# Designing a minibinder for the DMP19 C-terminal domain

The site on this target poses a problem of mixed chemistry. Its acidic side chains, including Glu21, Asp48 and Asp60, lie among exposed aromatic rings (Trp24, Tyr29, Tyr31 and Phe64) and a polar stretch around Asn65 and Ser66. A binder has to cover the rings while finding partners for the polar groups it takes out of water.

The target is a DNA mimic protein DMP19 C-terminal domain-containing protein from Bacteroidota, and the binder has 87 residues. All structures and effects on binding described here are computed, and none has been tested by experiment.

Target sequence: MKIDDILNLQNEEEIILKIGESIWKKTQYDYDNFSNLNEIERTFIYVDILEGQVNNGGFDQFFFNSSGDYTYEVLEAYENIGAYKTANLISEAINAFPKLPVSKDTETRRITMQDLSEEISEKWNQLDDKFYEYEENIMNYLIEYIKKNKEMI

Starting binder: MRLIIRVEPYGPGRARVLFKYEDDPRRPGFSSLDPKDVAALAKYLAERGLEPVIRPSSSGRELVVDLSNVSEEELLAEVREFFARRR

Predicted structure:
């Protein structure tokens, strides 16, 4: 199915699903290497990664899992789609870490997280609640971003 | 910490694969498997001639597989073997 056919679907969730299926296949399911993707496709996949993690288990889950390896790429991706309020939430979650930058190495980051204070965990819970308010409709922002850049997909 | 694996029907001729780490507060739902492991499993299944799809969802990540050449029981066995080989 071509990009124009996908973008003409009536259901936004179906649009995201079809684009996501295509982009994930293009990665050859290699989570450590997105070099086959252009900037537009990487922006899509990074937003998809954080959306899946935070909606499932909050910022705590996002940072604990391999998704947290892409912390700063994810922040940039939300800025790329113009979701600046949500990007600010992500930045606040990052700044709650006792030492910056947040480690790209999964095991190093997990070790740091084992010793985090309850105050940090409570901060992330508050940011999760703000994220769930969905003040910016990320699905819509992402679709508009893809539409603007569809010639590069 | 124990990984629970379920295979459930997902429309005609398809199944979804769900994962949950038992008693892990950071992974409370059935879609809480580390996304790198979801991707690695998808690669494994694709190499074995299955057609896996990683689906974005509001509840996490789902892996959907076309059952035209495999039963749900056989799919579950393949998924369990994947995780057994990683240990």
């Amino acid at each position: 199915m071509k990009i124009d056919d996908i973008l003409n679907l009536q259901n936004e969730e179906e649009i995201i699903l079809k684009i996501g299926e295509s982009i994930w296949k293009k990665t050859q399911y290699d989570y450590d290497n997105f070099s086959n993707l252009n900037e537009i496709e990487r922006t899509f996949i990074y937003v998809d990664i954080l959306e899946g993690q935070v909606n499932n288990g909050g910022f705590d889950q996002f940072f604990f899992n391999s998704s947290g390896d892409y912390t700063y790429e994810v922040l940039e991706a939300y800025e790329n789609i113009g979701a600046y309020k949500t990007a600010n939430l992500i930045s606040e979650a990052i700044n709650a870490f006792p030492k910056l930058p947040v480690s790209k190495d999964t095991e190093t980051r997990r070790i740091t997280m084992q010793d985090l204070s309850e105050e940090i965990s409570e901060k992330w819970n508050q940011l999760d609640d703000k994220f769930y308010e969905y003040e910016e409709n990320i699905m819509n922002y992402l679709i508009e971003y893809i539409k603007k850049n569809k010639e590069m997909i | 910490m124990r990984l629970i694996i379920r295979v459930e029907p997902y429309g005609p001729g398809r199944a979804r694969v769900l994962f949950k780490y038992e008693d892990d507060p950071r992974r409370p739902g059935f879609s809480s498997l580390d996304p790198k492991d979801v991707a690695a499993l998808a690669k494994y299944l694709a190499e074995r001639g299955l057609e896996p799809v990683i689906r974005p969802s509001s509840s996490g990540r789902e892996l959907v597989v076309d059952l035209s050449n495999v039963s749900e029981e056989e799919l579950l066995a393949e998924v369990r073997e994947f995780f057994a080989r990683r240990r």

Initially, the binder's first helix lies against target Tyr29 and Tyr31, its third strand runs past Leu17, Glu21 and Trp24, and a loop reaches Asp60, Asn65 and Ser66. Each mutant is compared with the baseline, the best design up to that point.

## V53R + R55Q

In the binder's third strand, Val53 touches target Glu21 and Arg55 rests on target Leu17. The calculation strongly disfavors this mutant and gives it no reliable placement. Valine suits a strand and a long arginine may fit poorly in its place, but the two substitutions cannot be judged separately.

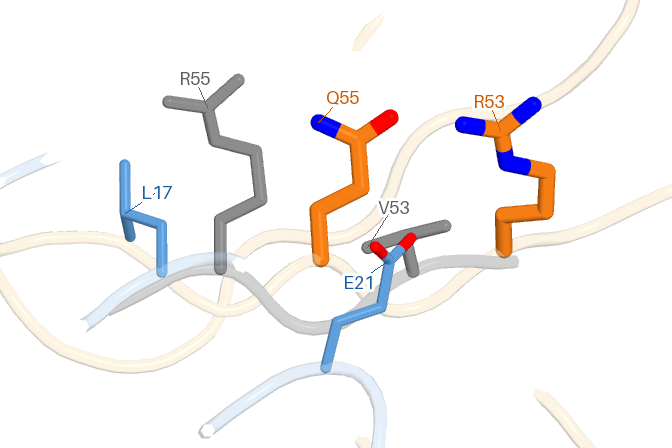
V53R and R55Q near target Leu17 and Glu21, with old side chains gray, new ones orange and target residues blue. Each close-up shows one of several predicted models, with close polar atoms joined by dashes; only those that persist from model to model count as bonds in the text.

## A39S + I54A

Binder Ala39, in the first helix, touches target Tyr29, while strand residue Ile54 meets both Tyr29 and Trp24. By the model, the mutant is less likely to bind. Its position is uncertain, though both substitutions plausibly reduce the nonpolar surface offered to these rings.

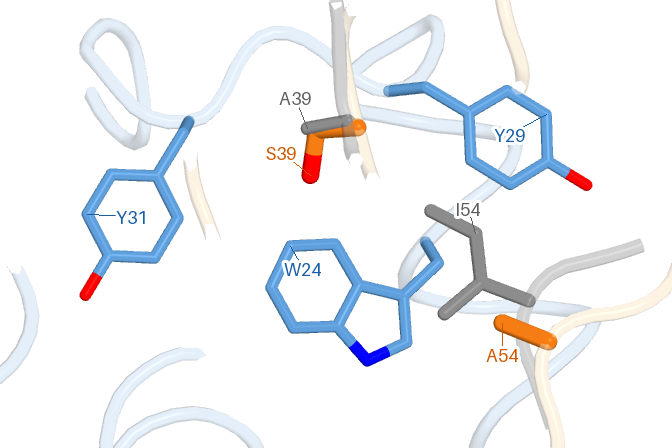
A39S and I54A beside target Trp24, Tyr29 and Tyr31.

## D34N

The binder's loop residue Asp34 lies against target Asn65 and Ser66, hydrogen-bonds to Ser66 through both backbone and side chain, and forms a salt bridge with target Arg110. This single substitution makes binding far less likely in the model, and no dependable complex emerges. Asparagine keeps the size but removes the charge and turns an acceptor into a donor, so the carboxylate itself appears important.

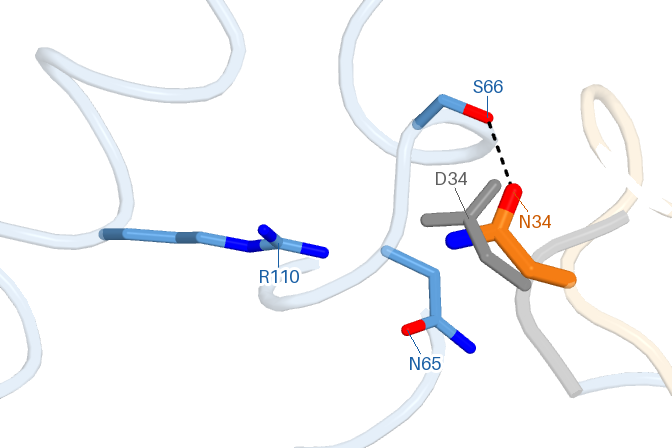
D34N with target Asn65, Ser66 and Arg110.

## S32N + S58T

Both binder serines sit in loops, Ser32 grazing target Asn56, Gln61 and Asn65, and Ser58 grazing Asn55. The calculation favors the pair, and both enter the baseline.

Asn32 finds no consistent partner, but Thr58 reaches target Met139, which may suit its added methyl group. Binder Lys36 gains a backbone hydrogen bond to target Ser66, and binder Pro35 trades Asn65 for Ser67. The benefit could come from either substitution.

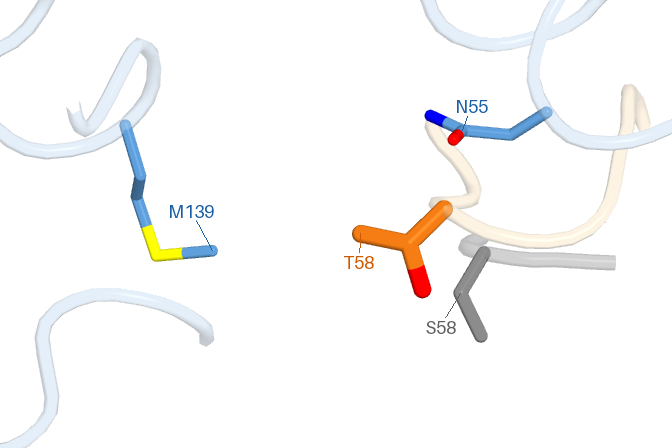
S58T near target Asn55 and Met139.

## V53A + I54P

Binder Val53 contacts target Glu21, and Ile54 spans target Trp24 and Tyr29. This mutant is disfavored by the calculation. Ala53 keeps Glu21, but Pro54 retains only Trp24, and the binder shifts, losing the Lys36 backbone bond to target Ser66 and the Arg55 contact with target Leu17. Changing adjacent strand residues together may alter how the strand sits.

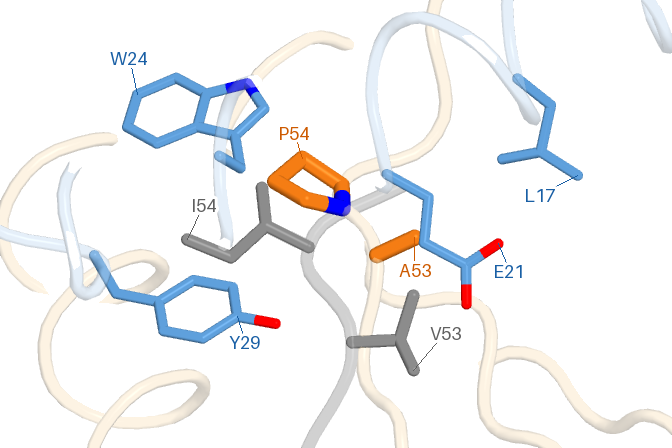
V53A and I54P with target Leu17, Glu21, Trp24 and Tyr29.

## L33Q + R61L

The binder's loop residue Leu33 only brushes target Gln53 and Asn65. Arg61, in its fourth strand, leans on target Trp24 and pairs with Asp48. The model rates the mutant more likely to bind, so both substitutions are carried forward.

Gln33 makes a backbone hydrogen bond to target Gln53, Leu61 stays on Trp24, and binder Arg55 gains a salt bridge with target Glu21. A polar residue in polar surroundings and a leucine against an indole are both sensible matches. Whichever matters more, the Asp48 salt bridge is dispensable in this combination.

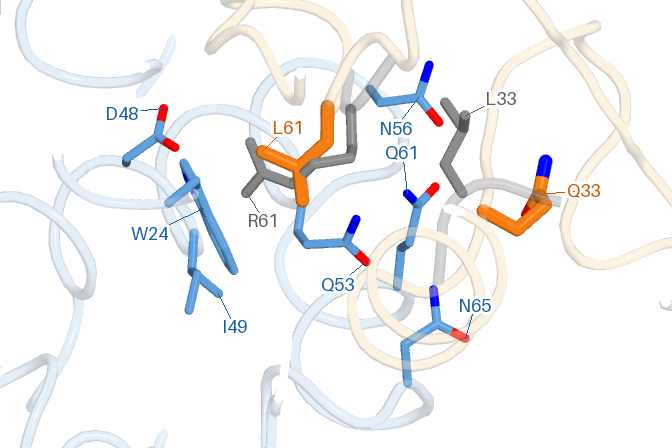
L33Q and R61L among target Trp24, Asp48, Gln53 and Asn65.

## R55E

Binder Arg55 now lies across target Leu17 and pairs with Glu21. With the charge reversed, binding is much less likely by the model. Glu55 puts a carboxylate close to that of Glu21, and the binder's Lys36 backbone bond to target Ser66 also disappears. Repulsion is the likely cause.

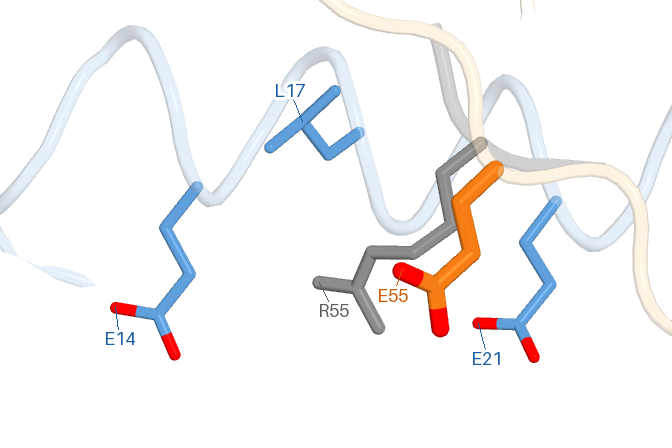
R55E near target Glu14, Leu17 and Glu21.

## A42E + I54V

Helix residue Ala42 and strand residue Ile54 of the binder both touch target Tyr29, and Ile54 also reaches Trp24. The mutant is heavily disfavored by the calculation, with no trustworthy docking arrangement. A carboxylate crowded against the tyrosine could be costly, although the shorter valine may contribute too.

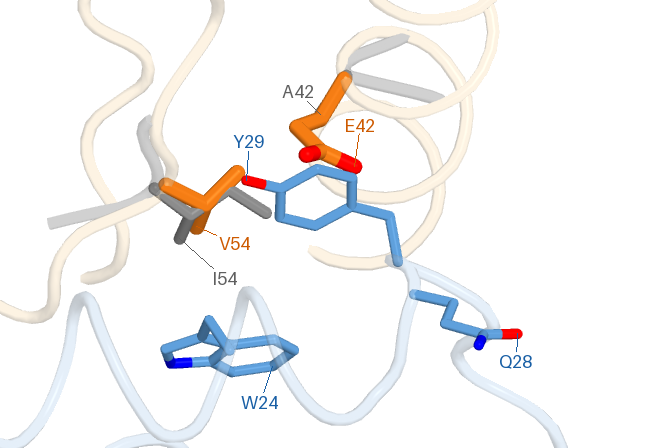
A42E and I54V near target Trp24, Gln28 and Tyr29, with the mutant overlaid on the earlier pose.

## R26Y + D34Q

Binder loop residue Arg26 pairs with target Asp60 and touches Phe64, while Asp34 engages target Asn65, Ser66 and Arg110. By the model, this mutant is far less likely to bind, and it finds no settled position. Both charges are removed, and D34N suggests that losing the one at position 34 could be enough.

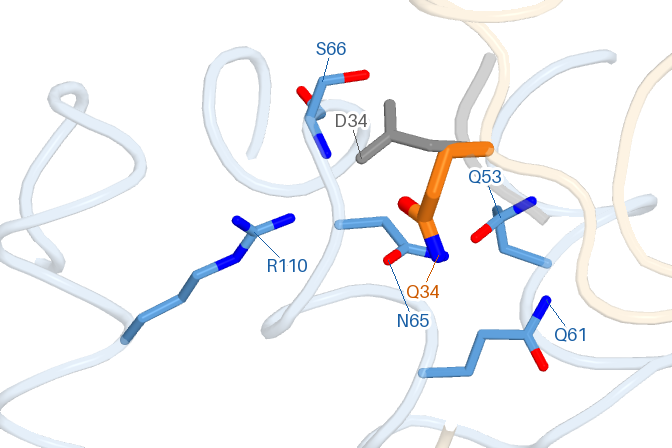
D34Q near target Asn65, Ser66 and Arg110, with the mutant overlaid on the earlier pose.

## P56A

Pro56, in the binder's third strand, nestles against target Ile16, Leu17, Gly20 and Asp48. The calculation shows no clear preference, and the baseline stands. Ala56 only skims those residues, while binder Lys43 picks up target Tyr29 and Ala39 loses it. The close fit of the proline ring seems not to be essential.

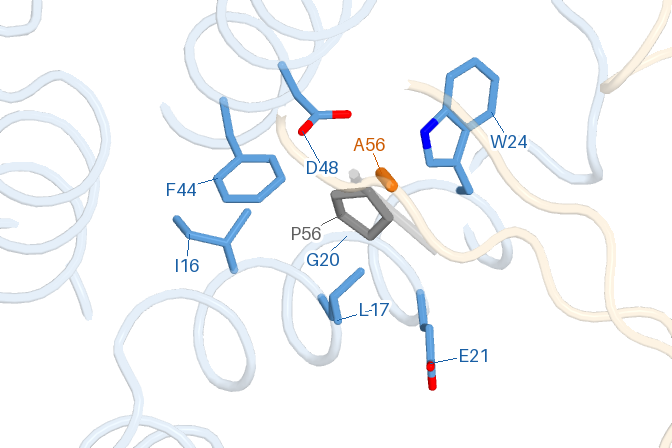
P56A beside target Ile16, Leu17, Gly20 and Asp48.

## D34E + R55Y

Binder Asp34 holds target Ser66 and Arg110, and Arg55 contacts target Leu17 and Glu21. The calculation sharply disfavors the combination.

Glu34 keeps the aspartate's contacts, and Tyr55 hydrogen-bonds to target Glu13 while touching Ile16 and Leu17. However, the binder moves, and its Arg26 gives up target Asp60 and approaches the like-charged Arg110. Either the longer acid or the bulky ring might force that move.

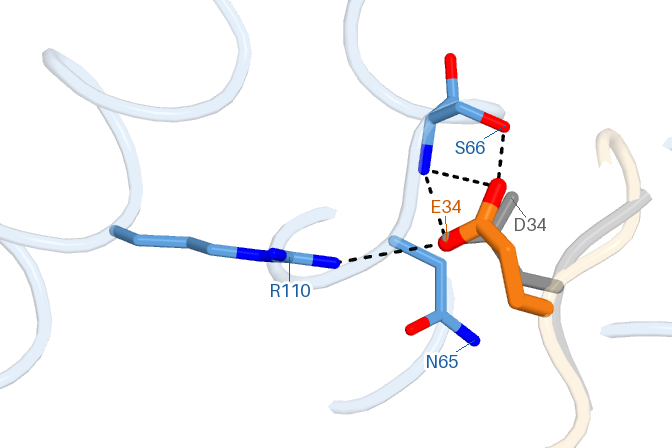
D34E with target Asn65, Ser66 and Arg110.

## Q33I + D34Y

The backbone of binder Gln33 bonds to target Gln53, next to Asp34's network with target Ser66 and Arg110. Binding becomes much less likely by the model, which cannot place the mutant with confidence. Two larger or greasier residues probably suit this polar patch poorly, and the carboxylate is again missing.

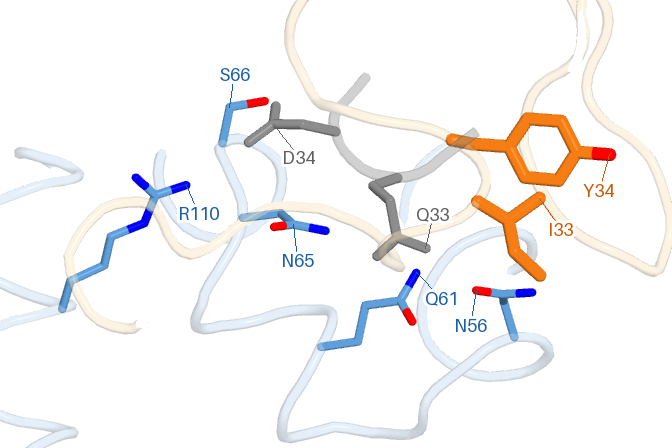
Q33I and D34Y near target Asn65, Ser66 and Arg110, with the mutant overlaid on the earlier pose.

## P56E

Binder Pro56 sits between target Asp48 and the helix bearing Ile16, Leu17 and Gly20. Glutamate here is disfavored by the calculation. It touches target Gly52 and Asp48, bringing two negative charges together. Since alanine is tolerated, the added charge or length is a likelier cause than loss of the proline.

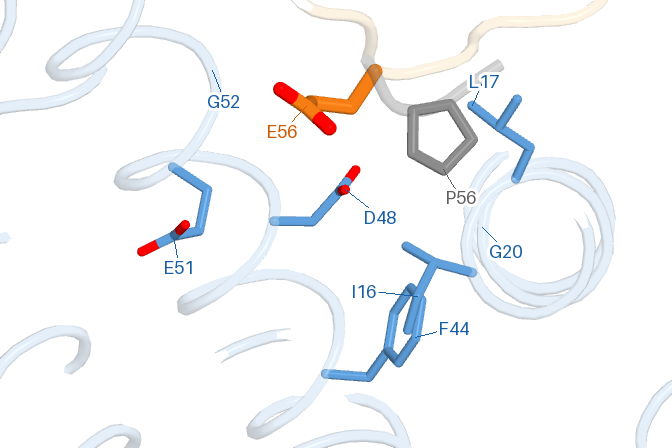
P56E near target Leu17, Asp48, Glu51 and Gly52.

## R55S

Binder Arg55 covers target Leu17 and forms a salt bridge with Glu21. The serine mutant is about as likely to bind, by the model, and is not adopted. Ser55 hydrogen-bonds to Glu21, so a small neutral donor can apparently stand in for arginine. This suggests that R55E suffers mainly from the negative charge it adds.

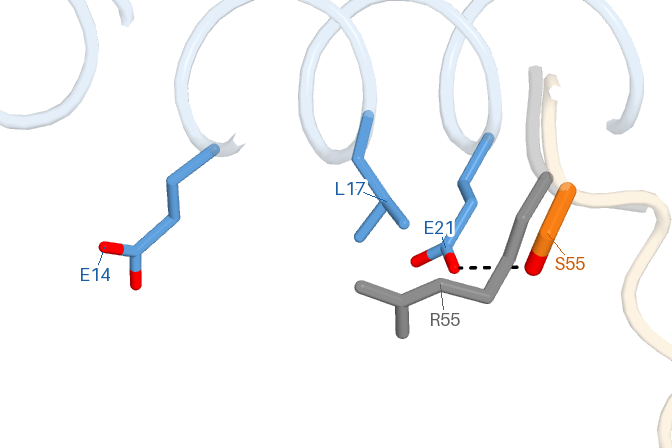
R55S near target Glu14, Leu17 and Glu21.

## A39V + A42L

These alanines of the binder's first helix both face target Tyr29. Enlarging them is strongly disfavored by the calculation.

Val39 reaches target Trp24, Tyr29 and Tyr31, and Leu42 stays on Tyr29, but the binder is displaced. It loses the Pro52 backbone hydrogen bond to target Tyr29 and the Arg26 salt bridge to target Asp60. The added bulk probably props the helix away, at a cost that outweighs the new packing.

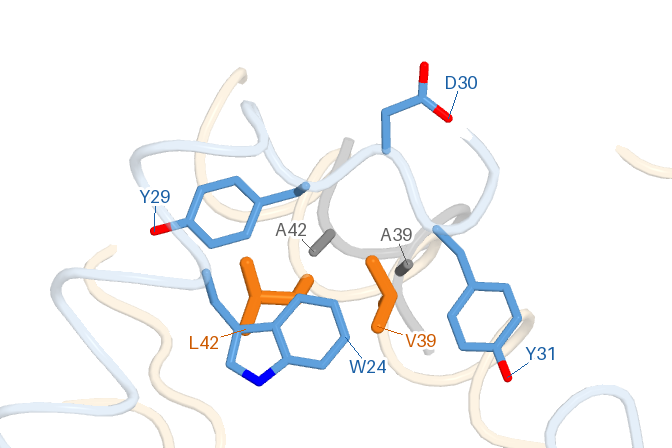
A39V and A42L against target Trp24, Tyr29 and Tyr31.

## D34S + L61M

Binder Asp34 links target Ser66 and Arg110, and Leu61 rests on target Trp24. The model finds this mutant far less likely to bind. Ser34 preserves the hydrogen bonds to Ser66 and Met61 stays on Trp24, but the Arg110 salt bridge is gone. That loss is the probable cause, consistent with D34N, although an effect of methionine cannot be excluded.

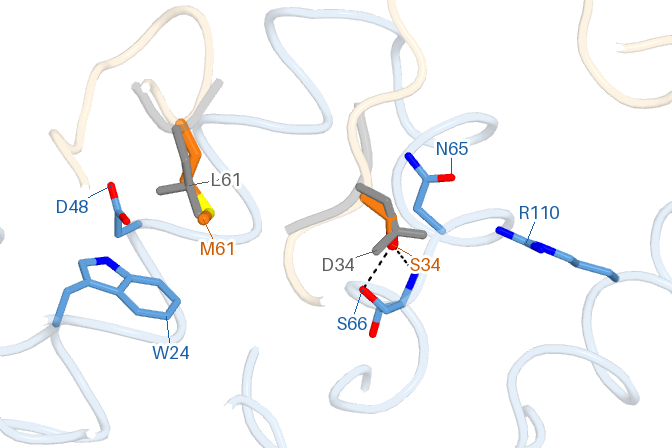
D34S and L61M with target Trp24, Asp48, Ser66 and Arg110.

## S31N

Ser31, in a binder loop, hydrogen-bonds to target Asn56. The calculation is essentially indifferent to the substitution, so the baseline is unchanged. Asn31 makes only glancing contact with Asn56, implying that the original bond contributes little.

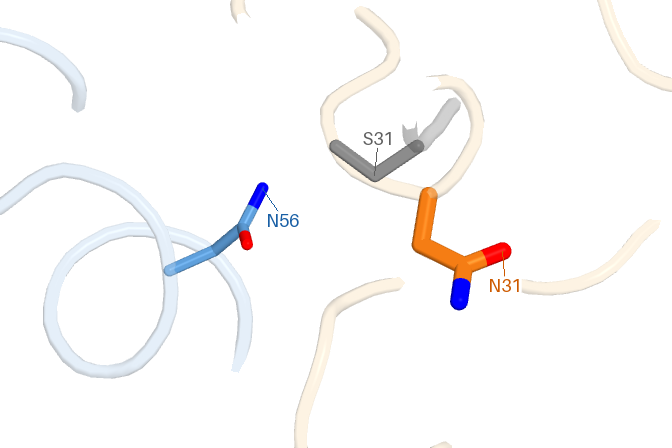
S31N beside target Asn56.

## F30K

The binder's loop residue Phe30 has no lasting contact with the target. Lysine makes the binder more likely to bind, by the model, and this mutant becomes the baseline.

Lys30 forms a salt bridge with target Asp60, while binder Arg26 loses its own and sits near target Arg110. Binder Arg14 also pairs with target Glu14, and binder Asn32 reaches target Phe64. Replacing an idle ring with a cation near an acid plausibly explains the gain, along with these adjustments.

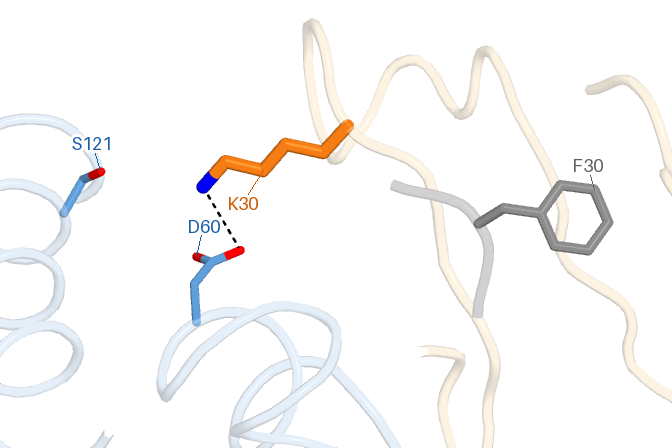
F30K with target Asp60 and Ser121, with the old binder overlaid on the new pose.

## K30F + I54P

Binder Lys30 pairs with target Asp60, and Ile54 touches target Trp24 and Tyr29. By the model, the chance of binding is little changed, and the baseline is retained.

Phe30 is again unengaged and Pro54 touches only Trp24, while binder Pro52 settles against target Tyr29. The contacts do not explain why undoing F30K costs so little. Proline is evidently tolerated at position 54 in this setting, so it cannot simply be blamed for the V53A + I54P result.

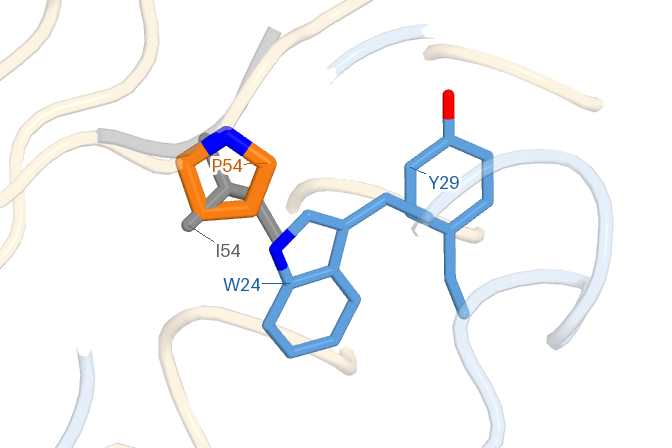
I54P with target Trp24 and Tyr29.

## The final design

The best design carries F30K + S32N + L33Q + S58T + R61L. The calculation favors it over the start by a wide margin and models its interface with confidence.

Final binder: MRLIIRVEPYGPGRARVLFKYEDDPRRPGKSNQDPKDVAALAKYLAERGLEPVIRPSTSGLELVVDLSNVSEEELLAEVREFFARRR

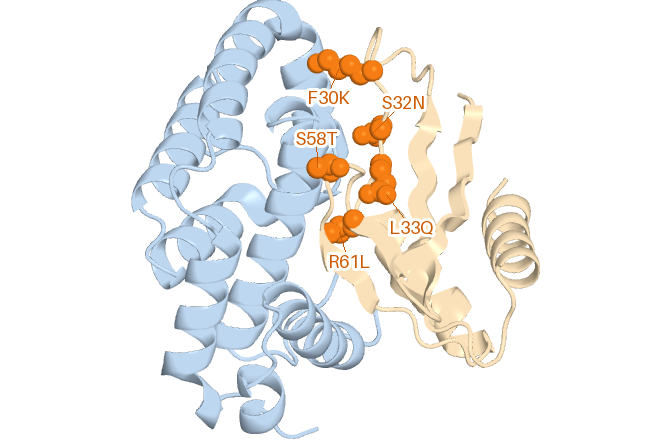
The final complex, with the target pale blue, the binder pale orange and side chains that differ from the start as orange spheres.

## What the predictions favor

The clearest preference is for aspartate at binder position 34, facing target Ser66 and Arg110. Every mutant that replaces it is strongly disfavored, though only asparagine is tested alone. Around it, the predictions favor a polar loop, with Asn32 and Gln33 bonding to target Asn65 and Gln53, and binder Lys30 and Arg27 meeting target Asp60.

The target's aromatic rings appear to want close nonpolar contact without crowding. That means small residues at binder positions 39 and 42, isoleucine or possibly proline at 54, and room for the Pro52 backbone to bond to target Tyr29. Valine remains the safest choice at 53. Thr58 and Leu61 belong to favored pairs, but their individual value is unresolved.

Binder position 55 accepts arginine or serine, and 56 accepts proline or alanine. The predictions argue against acids at either, where they face target Glu21 and Asp48, and against added bulk that wins local contacts while shifting the whole binder.